# Designing a nanobody against an anti-sigma factor antagonist

The target is an anti-sigma factor antagonist from Leptospiraceae.

Target sequence: MDVQVKDDIRIIKFSGAILKVDSDEIEKELSKLTQSSVKKIILDLTKVHNICSTALGIFVATKRKLKPMNGDIKVIVVDEDLIQLFEITMLDKVFEIFPDLSAAMEGFQLDEEDSN

Starting nanobody, numbered sequentially along the chain: QVQLVESGGGLVQPGGSLRLSCAASGSIADFSVMGWYRQAPGKQRELVAHIDIFGITNYADSVKGRFTISRDNAKNTVYLQMNSLKPEDTAVYYCNEHLMYNDVSRGRITPGGESWGQGTQVTVSS

The predicted pose of the binder on its target:
């Protein structure tokens, strides 16, 4: 799990499989970000092919924490099986899903333009 | 093998209410979406509502505000509260479950299948 900073956005990149054993570290890192006034998070899942329900639940909970702070999580997904998982579980109705980092970054810029 | 047991259908007057339930038994998957479809005579089966293990819901436009789907994950049971029923709600209502697995040995998400109940008749008539 790699964290990159660009402007006021935190980009969290995962790779391979996100398993239940990884969930405690993920929850700890996301909690640090939400407690530190970070409002804009991009989850980069471009190299992820497998993810457990516990980790997805943490992502949903984190988005709920950010919403009253006018923050959000945006997600980058390209794997066909993972896209199908988001569609079947309706996570595509919770998260805006983008094909790459540039699109996700633009999504935050458009959100700021709409709020002003 | 997943088995879906439906109950709660029947005959009701316009404006009335019914509550459907569907219990799933069998193997537990990592992800599950349960819900209800309906089919009126001469029409295609259409989605009514479904709900996932995270509590995220989706409703057909024709039932929004009148129907409420809920889920008890501990019992693997989904409920559909149908209020303000109209004659156009008359149909056979089918419980449905989609399963997906976190297939660790293959390193990917794989489908676990789709299951259907036998259907329960809902008739809204004066």
């Amino acid at each position: 799990m790699d964290v990159q900073v660009k402007d006021d956005i935190r980009i969290i990149k995962f790779s391979g499989a996100i398993l239940k054993v990884d969930s405690d570290e993920i929850e700890k890192e996301l909690s640090k970000l939400t407690q530190s006034s970070v409002k804009k998070i991009i989850l980069d899942l471009t190299k992820v092919h497998n993810i457990c329900s516990t980790a997805l639940g943490i992502f949903v909970a984190t988005k709920r924490k950010l919403k009253p702070m006018n923050g959000d999580i945006k997600v980058i997904v390209v794997d066909e099986d993972l896209i199908q998982l988001f569609e079947i579980t309706m996570l595509d109705k919770v998260f805006e899903i983008f094909p790459d980092l540039s699109a996700a970054m633009e999504g935050f810029q458009l959100d700021e333009e709409d709020s002003n | 093998q997943v088995q879906l047991v439906e109950s709660g259908g029947g005959l009701v007057q316009p404006g009335g209410s019914l509550r459907l339930s569907c219990a799933a038994s069998g193997s537990i998957a990592d992800f599950s979406v349960m819900g209800w479809y309906r089919q009126a005579p001469g029409k295609q089966r259409e989605l009514v509502a479904h709900i996932d293990i995270f509590g995220i819901t989706n409703y057909a436009d024709s039932v929004k505000g009148r129907f409420t789907i809920s889920r008890d994950n501990a019992k693997n049971t989904v409920y559909l509260q149908m209020n303000s029923l109209k004659p156009e709600d008359t149909a056979v209502y089918y419980c449905n479950e989609h399963l997906m697995y976190n297939d660790v040995s293959r390193g990917r998400i794989t489908p676990g299948g789709e299951s259907w109940g036998q259907g329960t008749q809902v008739t809204v008539s004066s």

All structures and binding outcomes here are computed predictions, and none has been measured in an experiment.

## The CDR2 loop

Trial 1. What do the binder replacements I51V and F54L do together in CDR2?

Result: The design ranks worse, so the starting nanobody remains the template, the best design so far on which each trial builds. Binder position 51 only grazes target M90 either way. F54 lies against target S53, L56, G57 and L91, whereas leucine keeps only L91, and binder N102 also loses its hydrogen bonds. The missing ring is the likelier cause, though the replacements are not tested separately.

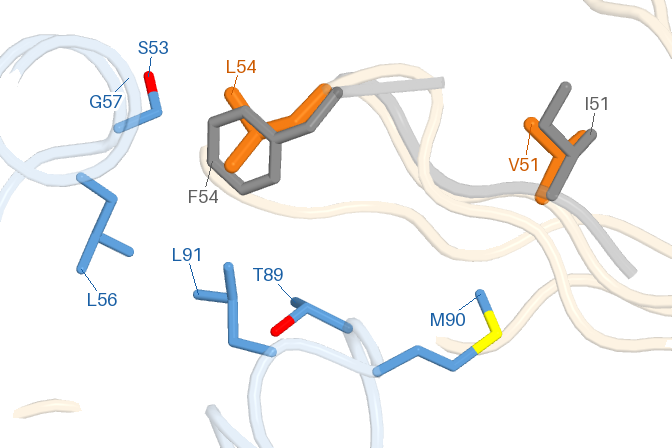
F54L and I51V near target S53, L56, M90 and L91, with old side chains gray, new ones orange and target residues blue. Each close-up shows one of several predicted models, with close polar atoms joined by dashes; a bond that most other predictions lack is treated as absent in the text.

Trial 2. How does the binder respond to D52E, which lengthens an acidic side chain?

Result: Predicted affinity falls sharply. D52 sits against target T89 and M90, but the glutamate variant cannot be placed reliably. Since the charge is unchanged, the extra length may be the difficulty.

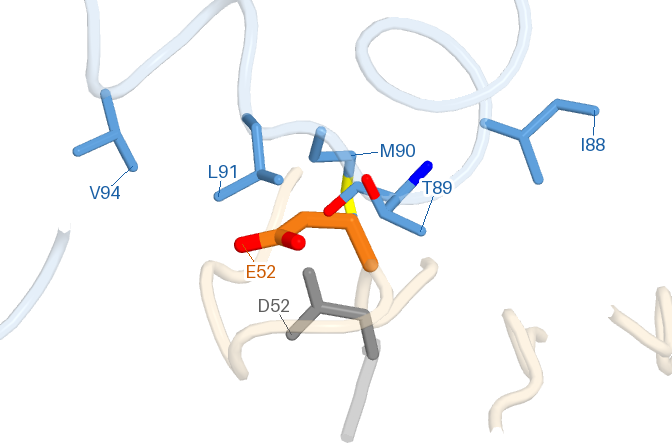
D52E overlaid on the template's pose, near target T89, M90 and L91.

## Across the CDR loops

Trial 3. What happens with V104Y in the binder's CDR3?

Result: Predicted affinity rises greatly, and this design becomes the template. Valine only brushes target L19 and N50, while tyrosine rests against both and reaches A17. Binder I109 also gains contact with target L82. The larger ring seems to cover a loop surface that valine is too short to use.

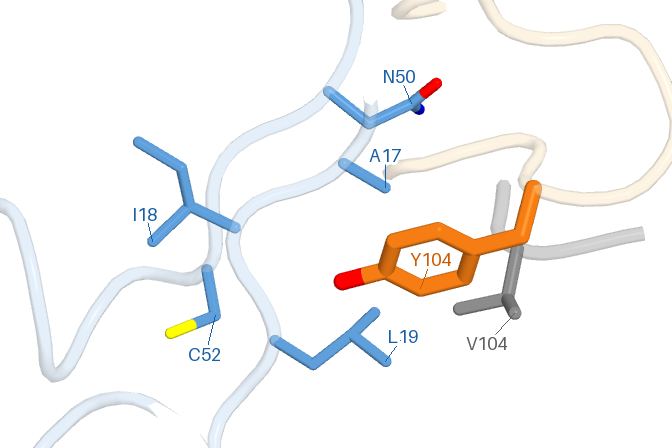
V104Y beside target A17, L19 and N50.

Trial 4. What follows from adding a hydroxyl to the binder's CDR1 with F31Y?

Result: The variant ranks far worse than the template. F31 nestles among target C52, S53, L56, L85 and T89, and with tyrosine no dependable pose emerges. This largely nonpolar site may lack the room or the hydrogen-bond partner that a hydroxyl needs.

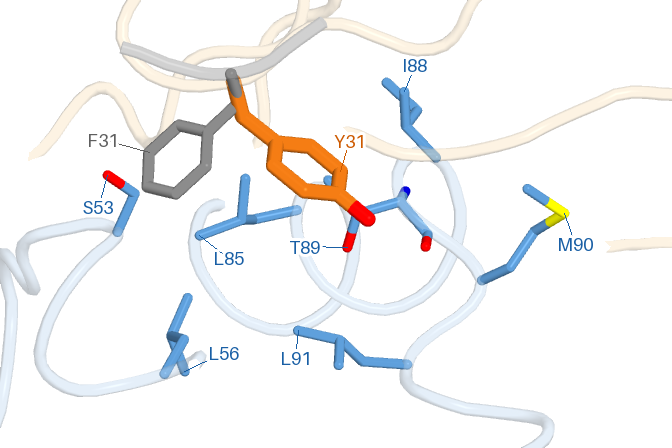
F31Y overlaid on the template's pose, near target S53, L56, L85 and T89.

Trial 5. How does the binder fare with I53L in CDR2 and N102K in CDR3?

Result: Predicted affinity falls steeply. In the template, binder I53 hardly meets target S53, while N102 hydrogen-bonds to target N50 and the backbone of I51. The variant's placement is uncertain. Lysine probably cannot reproduce the bonding of a short amide, but I53L may also contribute.

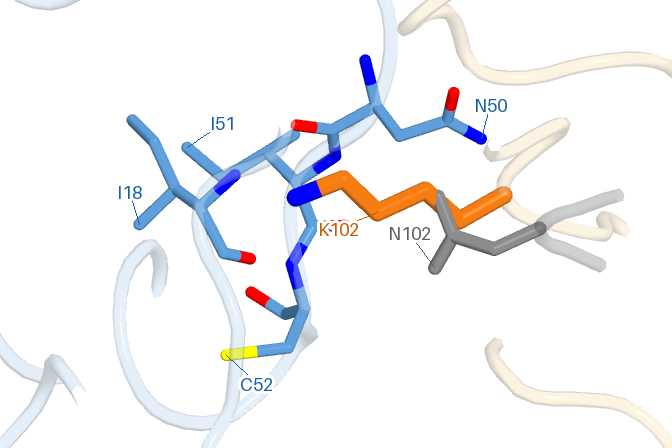
N102K overlaid on the template's pose, near target N50, I51 and C52.

Trial 6. What does F54Q, an amide in place of a ring, do in the binder's CDR2?

Result: It ranks far worse. The template's ring covers target S53, L56, G57 and L91, whereas the glutamate variant has no trustworthy pose. A flexible polar side chain is probably a poor substitute on this mostly hydrophobic patch.

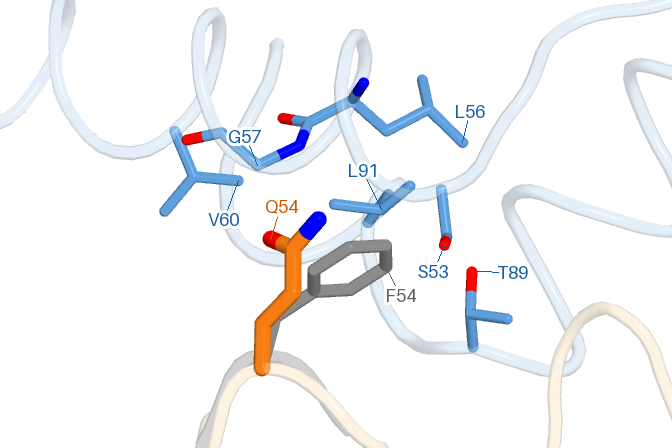
F54Q overlaid on the template's pose, near target S53, L56, G57 and L91.

Trial 7. What is the effect of N102Y in the binder's CDR3?

Result: There is a large fall in predicted affinity. Tyrosine leans on target N50 and bonds to the backbone of H49, giving up asparagine's hydrogen bonds to target N50 and I51. Binder M100 loses target Q84 and L85, and binder Y104 loses target A17. The bulky ring appears to displace CDR3, a cost that new contacts by binder F54 do not offset.

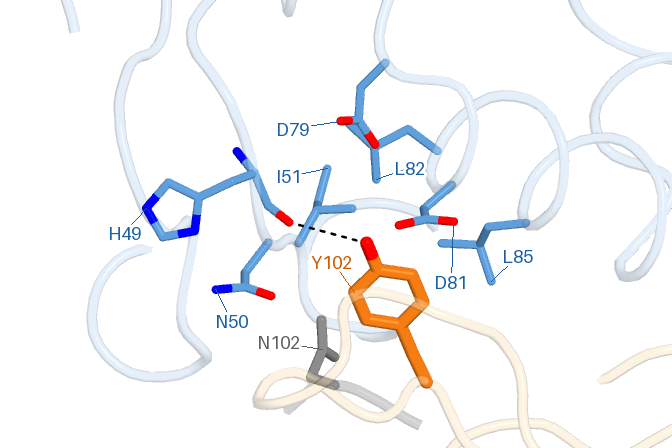
N102Y beside target H49, N50 and I51.

Trial 8. What if F54L and I56F move the aromatic ring along the binder's CDR2?

Result: The pair ranks far worse. In the template, F54 covers the target helix around L56, and binder I56 meets target M90, L91 and V94. The variant cannot be positioned with confidence. These shapes seem not to be interchangeable, although each replacement's share is unknown.

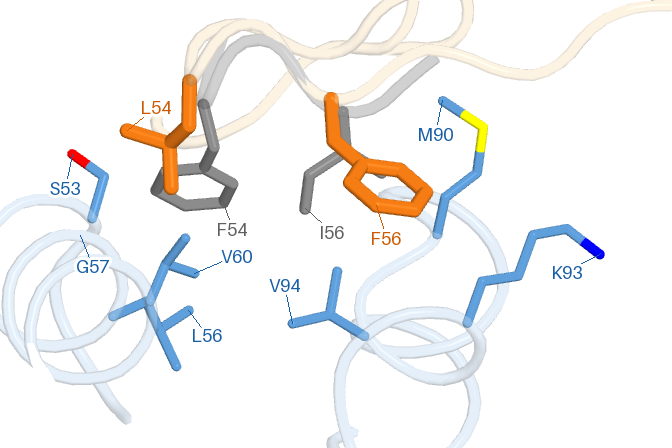
F54L and I56F overlaid on the template's pose, near target L56, G57, M90 and V94.

Trial 9. How does a small polar residue, through F31S, affect the binder's CDR1?

Result: Predicted affinity falls a long way. No reliable pose is found, and serine is presumably too small to span target C52, L56 and L85 as the ring does. Taken with F31Y, this suggests a need for both bulk and nonpolar character.

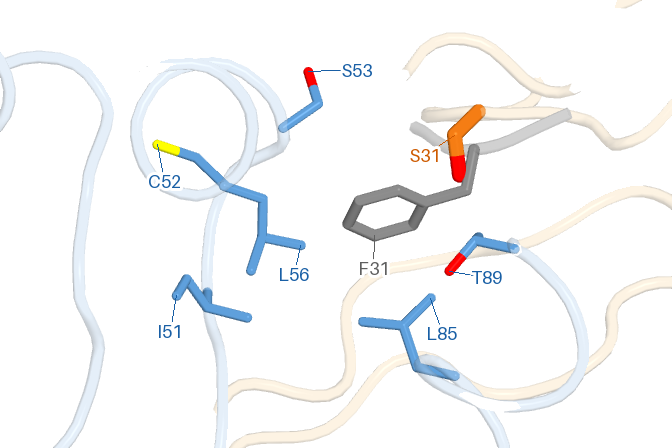
F31S overlaid on the template's pose, near target C52, L56 and L85.

Trial 10. What happens when F54R puts a positive charge in the binder's CDR2?

Result: This design ranks far worse. Its pose is unresolved, so what replaces the ring's contacts around target L56 and L91 is unknown. Leucine, glutamine and arginine all lack an aromatic face, which may be what suits the shallow surface at target G57.

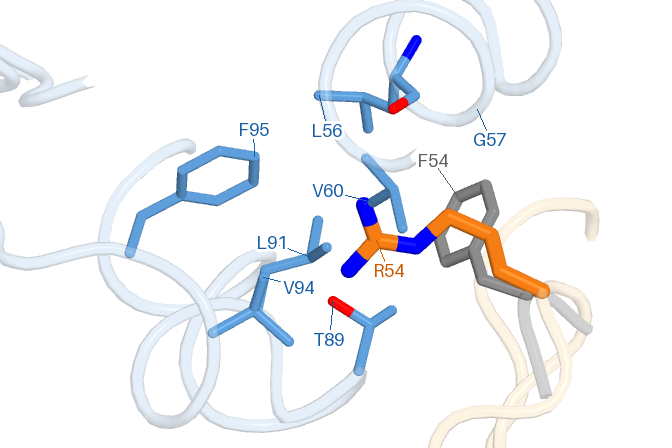
F54R overlaid on the template's pose, near target L56, G57 and L91.

## Along CDR3

Trial 11. What comes of removing a charge from the binder with R108L?

Result: Predicted affinity falls markedly. The backbone of R108 hydrogen-bonds to target N50, while leucine merely skims N50 and D81. Binder V33, M100 and Y104 also lose contact with target I88, Q84 and A17, respectively, despite gains elsewhere. Because the lost bond comes from the backbone, arginine may help hold the loop in position.

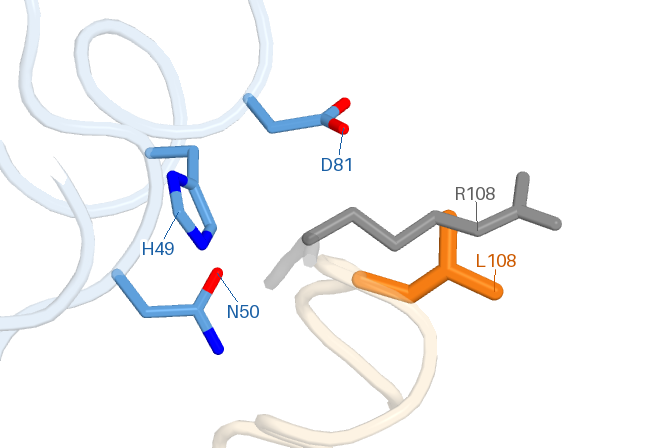
R108L beside target H49, N50 and D81.

Trial 12. How do the binder replacements M100F and Y104V perform together?

Result: The design ranks worse. Like methionine, phenylalanine lies against target Q84, L85 and I88, but valine keeps none of tyrosine's steady contacts with target A17, L19 and N50. Binder R108 and I109 gain contacts with target H49. Losing tyrosine is the more plausible cause, though this trial cannot isolate it.

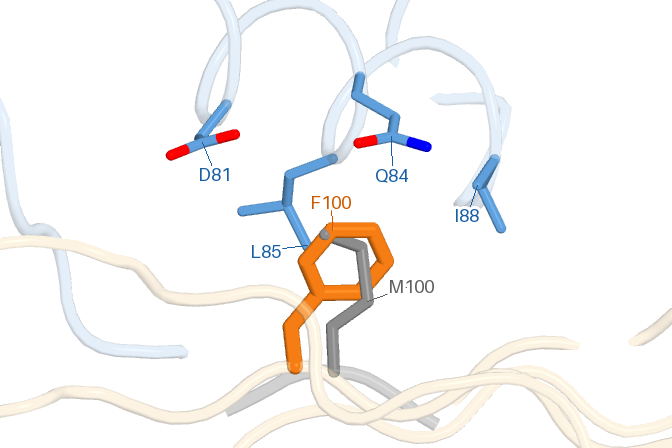
M100F beside target Q84, L85 and I88.

Trial 13. What does the still larger ring of M100W do for the binder?

Result: Predicted affinity falls. Methionine reaches target Q84, L85 and I88, whereas tryptophan retains only I88. Binder V33, D52 and Y104 lose contacts as F54 gains some. A rigid ring may follow this helix less well than a flexible chain does.

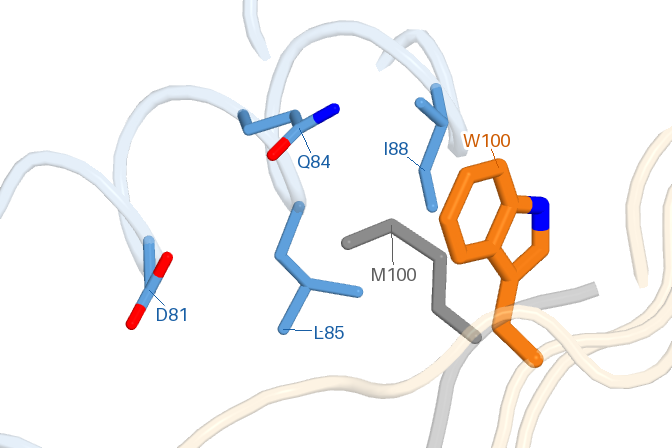
M100W beside target Q84, L85 and I88.

## The flanks of CDR2

Trial 14. What happens when the binder takes both H50L and N58S?

Result: The design ranks better and becomes the template, with Y104 retained. Leucine rests on target M90 as histidine did, offering it a more hydrophobic partner. N58 only brushes target M90 and K93, while serine hydrogen-bonds to K93. Either replacement, or both, could account for the gain.

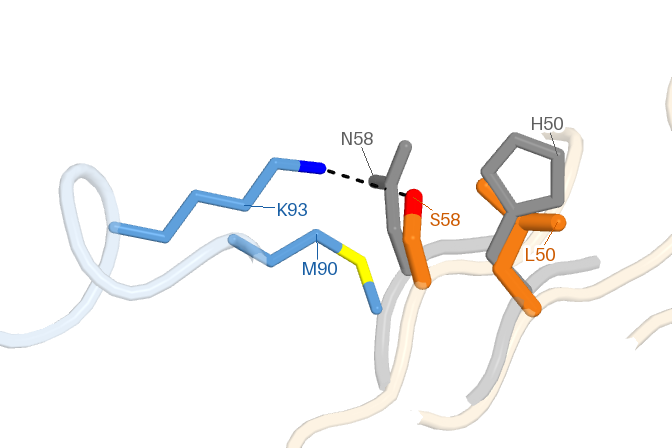
H50L and N58S beside target M90 and K93.

Trial 15. What does shifting a side-chain branch with I56L do to the binder?

Result: Predicted affinity falls below that of the new template. Isoleucine touches target M90, L91 and V94, and leucine loses L91, although binder F31 gains target T89. The side chains are equal in size, so shape probably makes the difference.

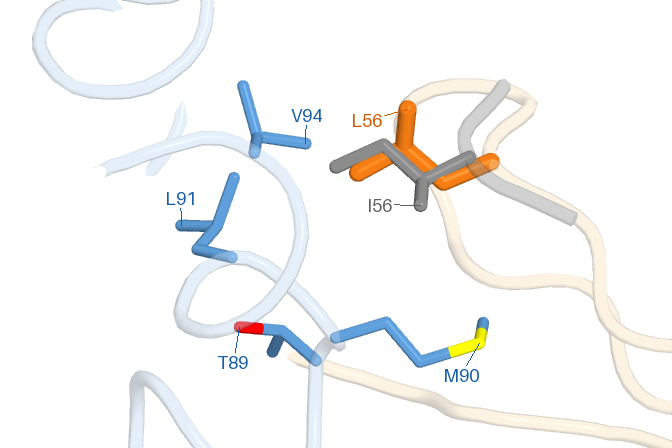
I56L beside target M90, L91 and V94.

## The middle of CDR3

Trial 16. How does the binder fare with Y104V alone?

Result: It ranks far worse. Tyrosine's contacts with target A17, L19 and N50 shrink to a glancing touch on N50. Binder N102 also fits less closely against target N50, and binder I109 loses target L82. This mirrors trial 3 and supports the value of tyrosine's reach.

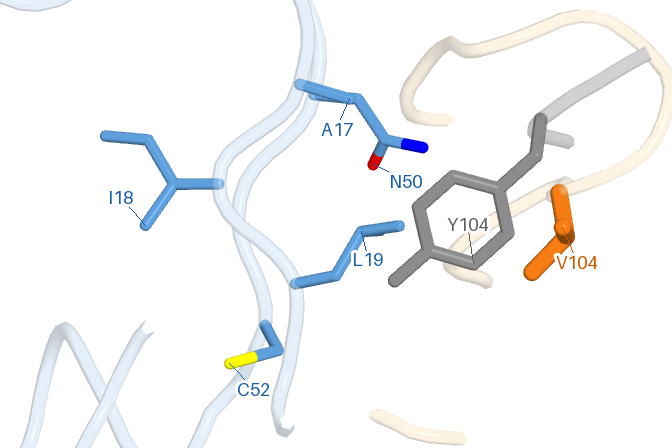
Y104V beside target A17, L19 and N50.

Trial 17. What follows when R108V gives the binder a short, branched side chain?

Result: Predicted affinity falls sharply. In this template, R108 makes a backbone hydrogen bond to target N50 and a salt bridge with target D81, and valine scarcely reaches either. Contacts shift elsewhere too, with binder V33 losing target I88 and T89. As with leucine, a nonpolar residue seems unable to anchor the loop as arginine does.

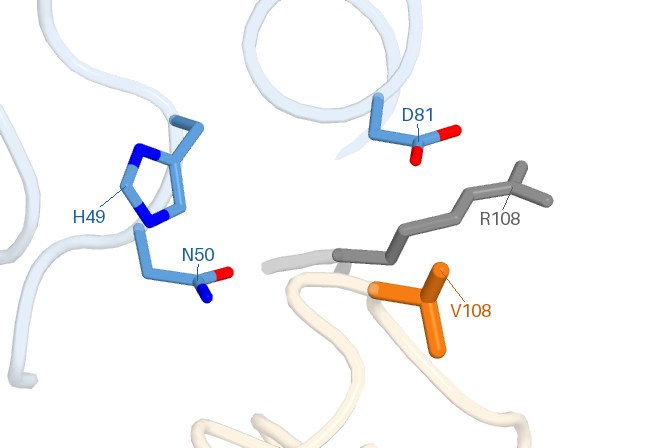
R108V beside target H49, N50 and D81.

## The whole interface

The best design is the template from trial 14. It carries H50L, N58S and V104Y, ranks far better than the start and has a confidently predicted interface.

Final sequence: QVQLVESGGGLVQPGGSLRLSCAASGSIADFSVMGWYRQAPGKQRELVALIDIFGITSYADSVKGRFTISRDNAKNTVYLQMNSLKPEDTAVYYCNEHLMYNDYSRGRITPGGESWGQGTQVTVSS

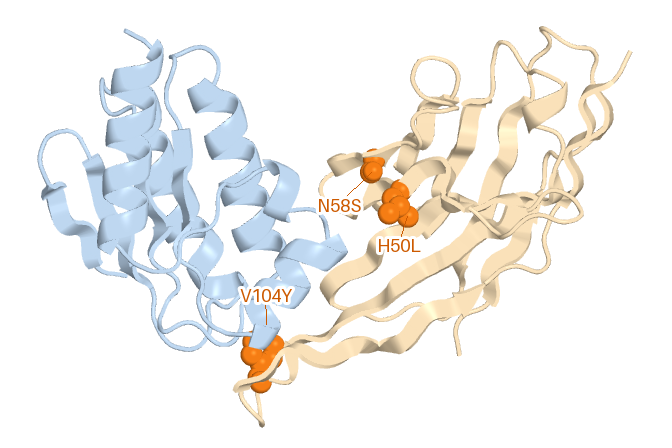
The final complex, with the target pale blue, the binder pale orange and the side chains from H50L, N58S and V104Y as orange spheres.

The predictions favor a binder with a closely fitted hydrophobic center: F31 and F54 against the target helix around L56, and I56 against target M90, L91 and V94. Beside it they prefer the short D52, and L50 and S58 as a pair facing target M90 and K93.

In CDR3, they favor a flexible M100 along target L85 and I88, a compact N102 amide bonding to target N50 and I51, an aromatic Y104 over target A17 and L19, and a positive R108 near target D81.

They argue against polar replacements at binder positions 31 and 54, a longer acid at 52, leucine at 56, tryptophan at 100, large side chains at 102, valine at 104 and aliphatic residues at 108.